Scientist: Which surface of the target, a D-Ala-D-Ala carboxypeptidase family metallohydrolase from Prevotellaceae, is the binder to cover? These are the sequences.

Target: MLIAGYRSPQLNRKVGGAANSNHLTGCAVDIRTSGYEQAIVYAAILINYAKESQQEFDELLIERNRYGAVWVHFAVRPKDNRHRVNFINA

Starting 87-residue minibinder: EVEIEFPGDTPPPPELFEMAAALARRAGRASRAPEAEIWVDAGALAPVLRSRARRSLLSAETNDAQTELLEAFGEALRERMGLSPDQ

In silico complex, binder last:
């Protein structure tokens, strides 16, 4: 399982990340997948485990870039978790 | 490929690592052992569920609808796999 976490401000700008990205504070991970099928399974495991363990989360996103790579972005903050679930750049 | 850097001034919440570890355990249980049979059962069932869930999630109009579909799909997967929160 391939996971990417913290991004420095310089790296975040280079990859086009948002100025308020959860990667800037180490609150997010990107989990590489083989495609939408695996990404949906991963997202389902995460959201179900969060519900059963009463764990808050800020973002659960299935993201795709222009090259067709699909990954799961998952973020947990110390506070002010929004429970955002979405498909991005699809 | 994984690229992980430790945070600068703010340590990550321990809950983030716990959630990632839970995912790794559940996703990584696929093997030739009895746990592989559980994943194979979900895999045999999952093509139908994945196709329907993928189309439903891609057509969902709101975050709430997407969340509900993922929660329902996750519950169905858990029942078929027999997992608990601490496994």
């Amino acid at each position: 399982m391939l996971i990417a976490g913290y991004r420095s401000p310089q790296l975040n700008r280079k990859v086009g990340g948002a100025a308020n990205s959860n990667h800037l504070t180490g609150c997010a991970v990107d989990i590489r997948t083989s495609g939408y099928e695996q990404a949906i399974v991963y997202a389902a495991i995460l959201i179900n485990y969060a519900k059963e363990s009463q764990q808050e989360f800020d973002e659960l996103l299935i993201e795709r870039n222009r090259y067709g790579a699909v990954w799961v972005h998952f973020a947990v903050r110390p506070k002010d978790n929004r429970h955002r679930v979405n498909f991005i750049n699809a | 490929e994984v690229e992980i850097e430790f945070p600068g001034d703010t340590p990550p919440p321990p809950e983030l690592f716990e959630m990632a570890a839970a995912l790794a355990r559940r996703a990584g249980r696929a093997s030739r052992a009895p746990e592989a049979e559980i994943w194979v059962d979900a895999g045999a069932l999952a093509p139908v569920l994945r196709s329907r869930a993928r189309r439903s999630l891609l057509s969902a109009e709101t975050n709430d609808a997407q969340t509900e579909l993922l929660e329902a799909f996750g519950e169905a997967l858990r029942e078929r796999m027999g997992l608990s929160p601490d496994q």

Colleague: A patch of helix, strand and loop, although the starting design has no reliable placement on the target. Nothing here is measured: structures and outcomes alike are computer predictions.

Scientist: True or false: changing the binder's Pro7 to Leu and Asn63 to Gly alters binding very little.

Colleague: False; predicted binding deteriorates. Both edits add flexibility, in a loop and helix 3 respectively, but neither design docks convincingly, so contacts can't explain it.

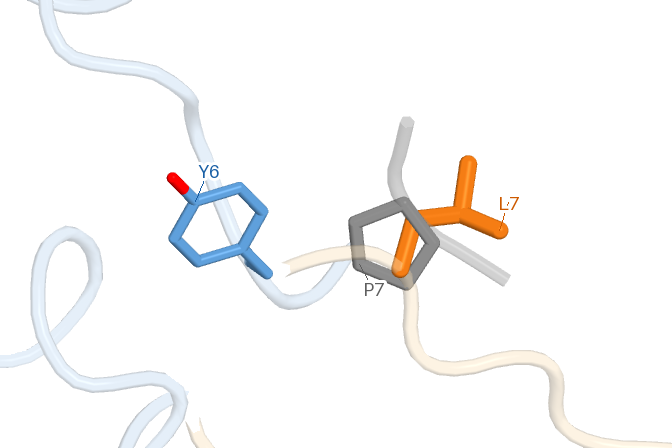
Pro7 to Leu near target Tyr6, with the old side chain gray, the new one orange and target residues blue. The close-ups each come from a single predicted structure, whose polar contacts are dashed; the description keeps to bonds found in a majority of the models.

Scientist: Does the variant with Gly8 to Arg and Thr67 to Tyr lose affinity?

Colleague: Yes, predicted affinity is lost. A loop and helix 3 gain bulk, with no dependable contacts before or after.

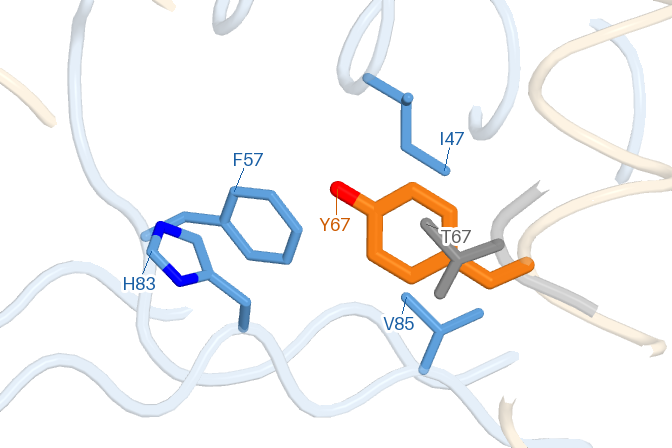
Thr67 to Tyr, with target Ile47, Phe57, His83 and Val85.

Scientist: Can Glu1 to Asp with Pro13 to Ala be regarded as beneficial?

Colleague: No, the pair is predicted to be detrimental. Losing a proline may loosen its loop, but the binder's position remains uncertain.

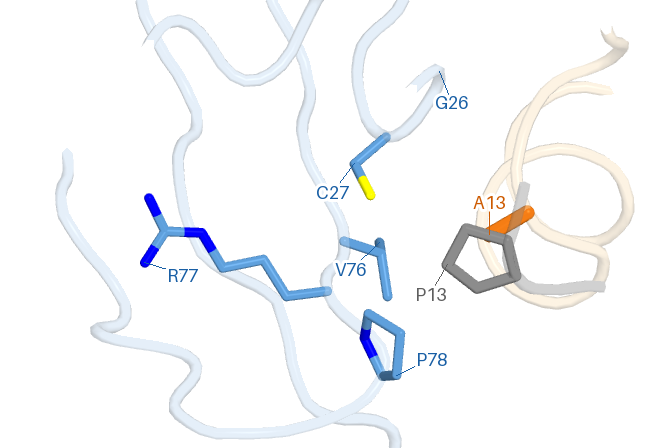
Pro13 to Ala, with target Cys27, Val76 and Pro78.

Scientist: How do Glu71 to Gly and Phe73 to Lys affect recognition?

Colleague: Modelled recognition suffers. Helix 3 gains a helix-weakening glycine and trades an aromatic ring for a charge. Either could matter; no trustworthy complex tells us.

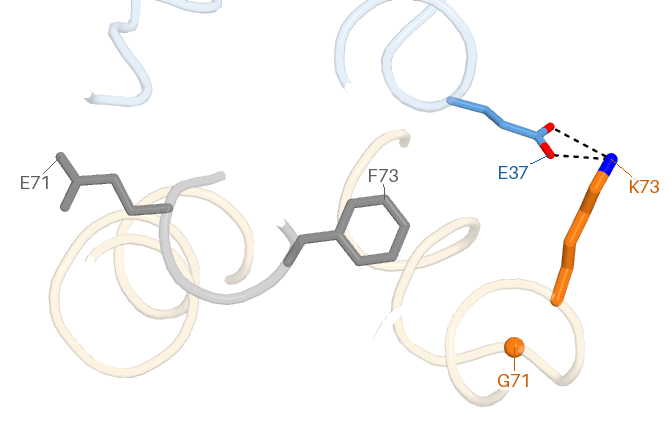
Glu71 to Gly and Phe73 to Lys, with target Glu37.

Scientist: Do Val2 to Ile and Arg50 to Ala make the association less stable?

Colleague: Yes, it is computed to be less stable. The N-terminal loop gains a little bulk and helix 2 loses a charge, but docking stays unresolved.

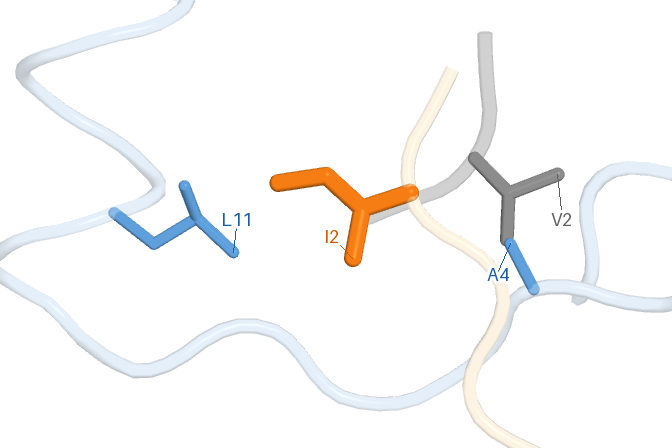
Val2 to Ile, with target Ala4 and Leu11.

Scientist: True or false: Leu16 to Val with Glu18 to Val changes binding very little.

Colleague: False; expected binding deteriorates. Valine branches close to the backbone and may suit helix 1 poorly, though no credible interface supports that inference.

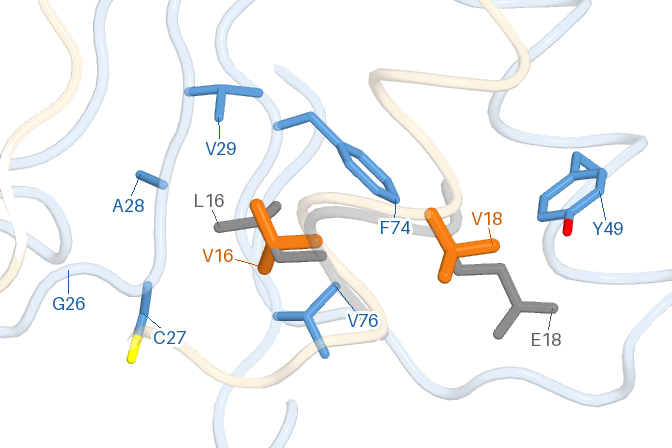
Leu16 to Val and Glu18 to Val, with target Val29, Tyr49 and Phe74.

Scientist: Does the variant with Glu5 to Met and Leu70 to Arg lose affinity?

Colleague: Yes, computed affinity falls. Strand 1 loses a charge and helix 3 gains one, with neither assigned a reliable partner.

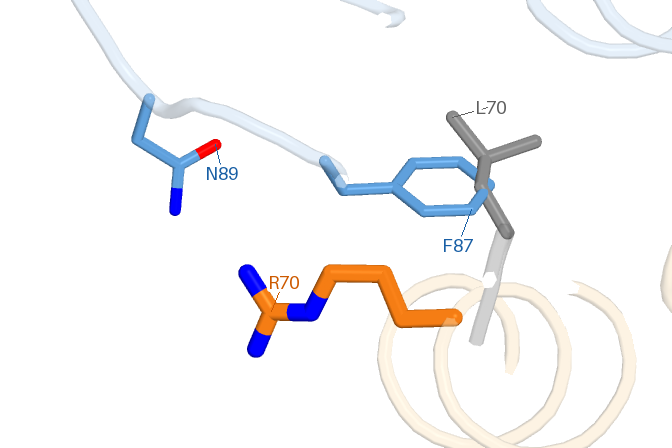
Leu70 to Arg, with target Phe87 and Asn89.

Scientist: Are Glu1 to Trp and Gln66 to Tyr beneficial for engagement?

Colleague: No, together they look detrimental in the prediction. Adding aromatic rings at the N-terminus and on helix 3 fails to anchor the binder.

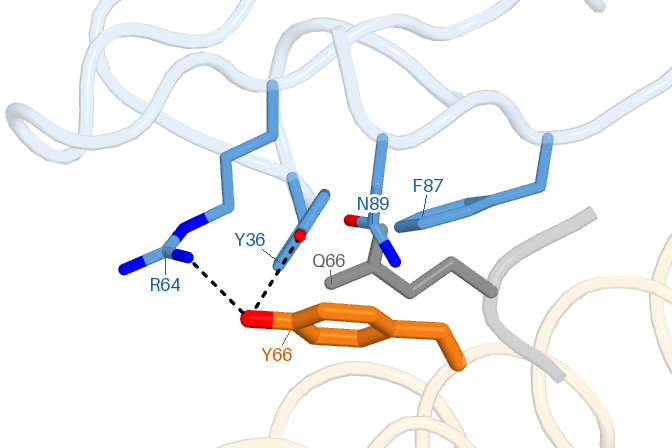
Gln66 to Tyr, with target Tyr36, Arg64 and Phe87.

Scientist: Could you help me understand what Glu5 to Arg and Arg50 to Gln do to recognition?

Colleague: Predicted recognition suffers. A charge reverses on strand 1 and another disappears from helix 2, but the placement is too doubtful to say why.

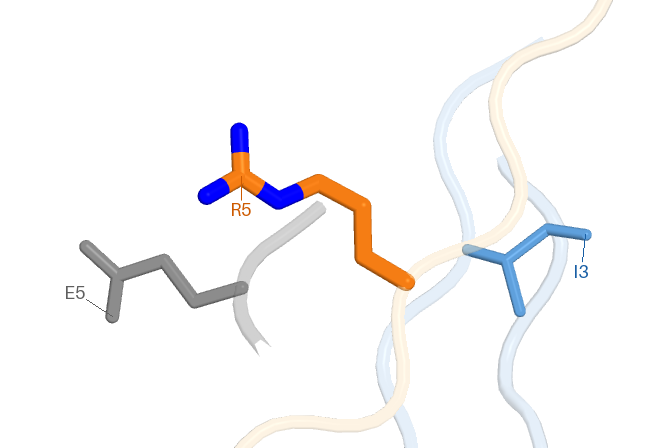
Glu5 to Arg, with target Ile3.

Scientist: Do Ala22 to Glu and Leu58 to Ile destabilise the association?

Colleague: Yes, the modelled association is less stable. Helix 1 gains an acid and a loop side chain changes shape; contacts offer no explanation.

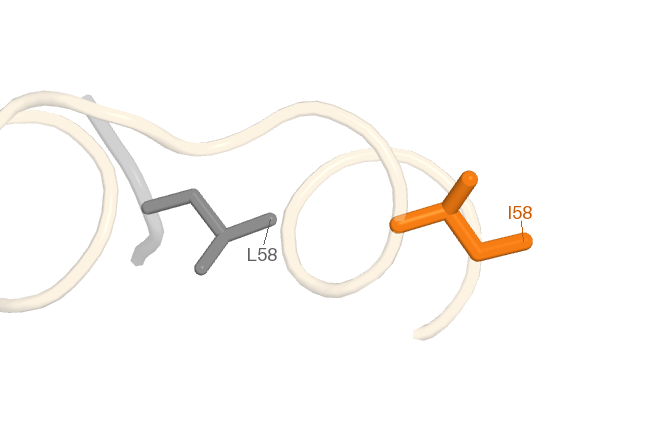
Leu58 to Ile, with no target residue close enough to draw.

Scientist: True or false: Arg25 to His with Leu57 to Phe changes binding very little.

Colleague: False; computed binding deteriorates. Rings enter helix 1 and a loop without establishing a clear binding site.

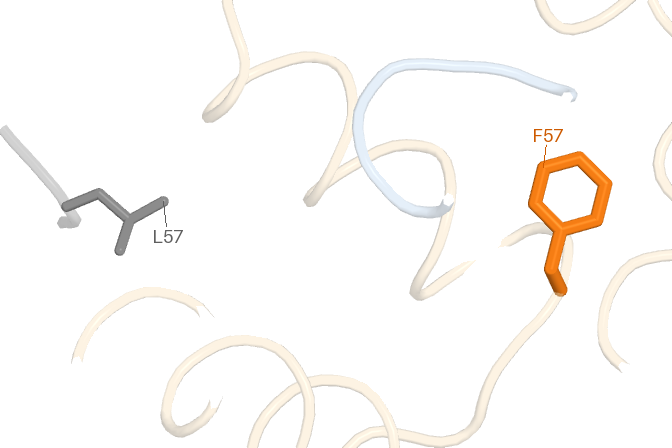
Leu57 to Phe, with no target residue near enough to show.

Scientist: Does the variant with Glu15 to Asp and Leu57 to Arg lose affinity?

Colleague: Yes, expected affinity drops. A helix 1 acid shortens and the loop gains a charge, again without interpretable contacts. The starting design remains the baseline.

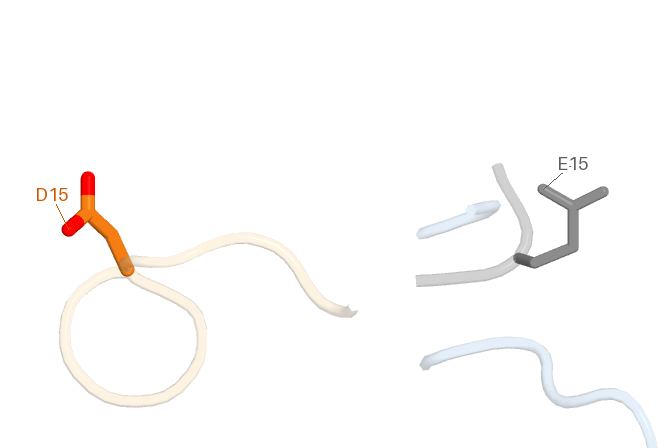
Glu15 to Asp, with no target residue within drawing range.

Scientist: Can Pro7 to Leu with Ala30 to Leu be regarded as beneficial?

Colleague: Yes, the predicted benefit is large, and this variant becomes the baseline. The binder now has a defined placement. Its Leu7 rests against target Leu2 and Ile3 and forms a backbone hydrogen bond with Ile3. Binder Leu30, also in a loop, just grazes target Val41 and Ile45.

Unlike proline, leucine has a backbone NH to donate, and its side chain suits those nonpolar neighbours. Yet Pro7 to Leu fares worse alongside Asn63 to Gly, and neither leucine is tried alone, so the credit belongs to the pair.

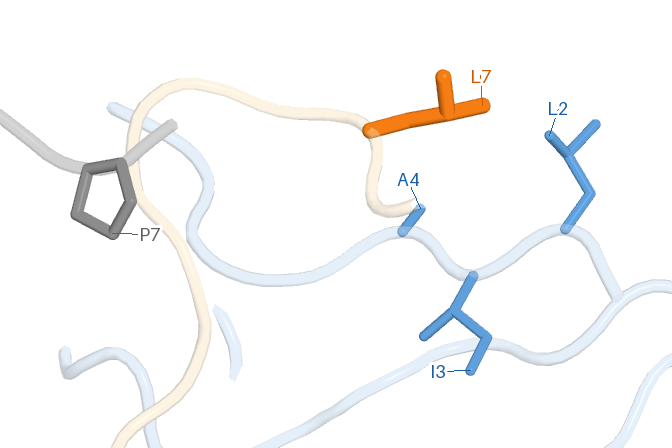
Pro7 to Leu, with target Leu2, Ile3 and Ala4.

Scientist: What do Glu18 to Asp and Leu49 to Lys do to recognition, compared with this baseline?

Colleague: Predicted recognition suffers greatly, so the baseline stays. In it, binder Glu18 on helix 1 hydrogen-bonds to target Tyr49, and binder Leu49 on helix 2 leans on target Ile40. The variant loses any reliable placement. Aspartate may be too short for that bond, and lysine may put a charge against a hydrophobic surface, but the effects can't be separated.

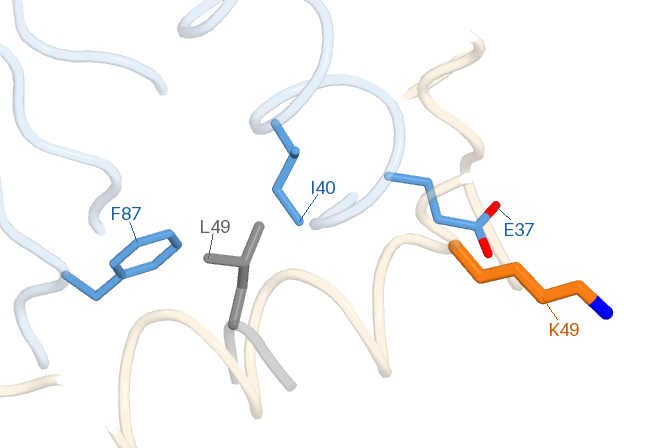
Leu49 to Lys, with target Glu37, Ile40 and Phe87.

Scientist: Do Ala22 to Arg and Leu77 to Phe make the association less stable?

Colleague: Yes, far less stable in the prediction, and both edits are dropped. In the baseline, binder Ala22 on helix 1 sits against target Tyr49, while binder Leu77 on helix 3 lightly brushes target Val41 and Ala44. The variant no longer docks convincingly. Both replacements are larger, so crowding at either site is plausible.

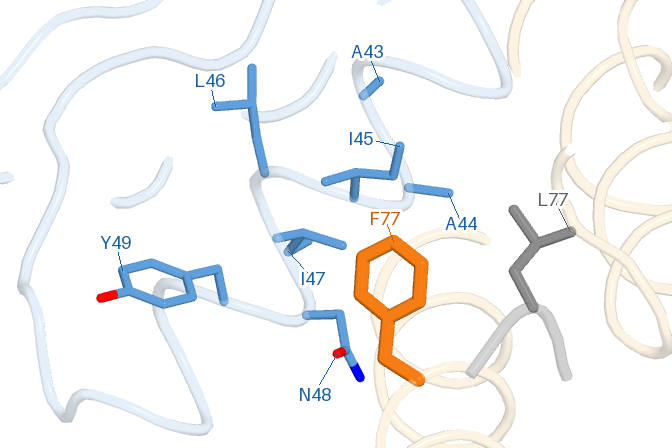
Leu77 to Phe, with target Ala44, Ile45 and Asn48.

Scientist: True or false: Glu3 to Asp with Leu7 to Arg changes binding very little.

Colleague: False; predicted binding improves, and both edits are kept. The binder shifts. Its Glu3 in strand 1 has a backbone hydrogen bond to target Met1, whereas Asp3 makes one to target Arg32 and lies against that residue. Binder position 7 leaves target Leu2 and Ile3; as arginine, it rests on target His23 and forms a salt bridge with target Asp30.

Binder Val2 also moves from target Met1 to Tyr42, binder Ile4 moves from target Ile3 to Val29 and Ile31, and binder Glu5 loses its backbone bond to Met1. The new charge pairing may favor lying along the target's strand, but neither edit is isolated.

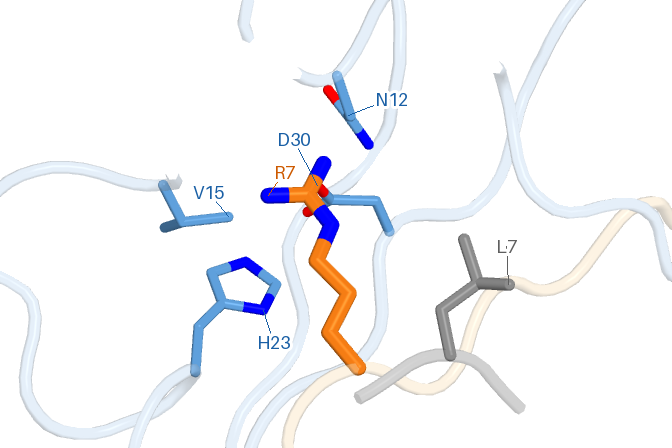
Leu7 to Arg, with target Asn12, Val15, His23 and Asp30.

Scientist: Which design is best overall?

Colleague: That variant, carrying Glu3 to Asp, Pro7 to Arg and Ala30 to Leu. It has a confidently modelled interface and is predicted to bind far better than the start.

Final sequence: EVDIEFRGDTPPPPELFEMAAALARRAGRLSRAPEAEIWVDAGALAPVLRSRARRSLLSAETNDAQTELLEAFGEALRERMGLSPDQ

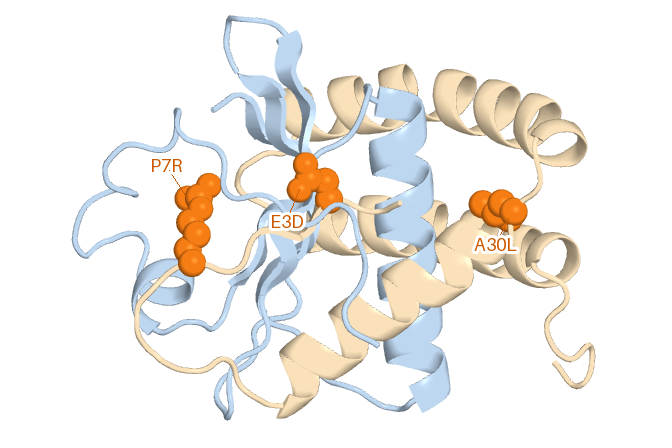
The whole final complex, with the target pale blue, the binder pale orange and side chains that differ from the start as orange spheres.

Scientist: So what does this target want from a binder?

Colleague: The predictions favor a strand paired with the target's: binder Asp3 and Glu5 make backbone bonds to target Arg32 and Asp30, although Glu5 also brings a like charge near Asp30. They favor hydrophobic side chains at binder positions 2, 4 and 6, and a long positive one at 7.

They also favor broad nonpolar coverage, though these contacts aren't tested singly. Binder Leu16, Met19 and Leu23 together cover target Val29, Ile31, Leu46 and Phe74. Binder Trp39, Leu49, Leu70 and Phe73 cover target Ile40, Val41, Ala43 and Ile47. Among the polar contacts, binder Glu18 bonds to target Tyr49, binder Arg26 and Arg78 pair with target Glu52, and binder Glu71 pairs with target Lys51.

The predictions argue most clearly against shortening binder Glu18 while charging Leu49, and against enlarging binder Ala22 and Leu77 together.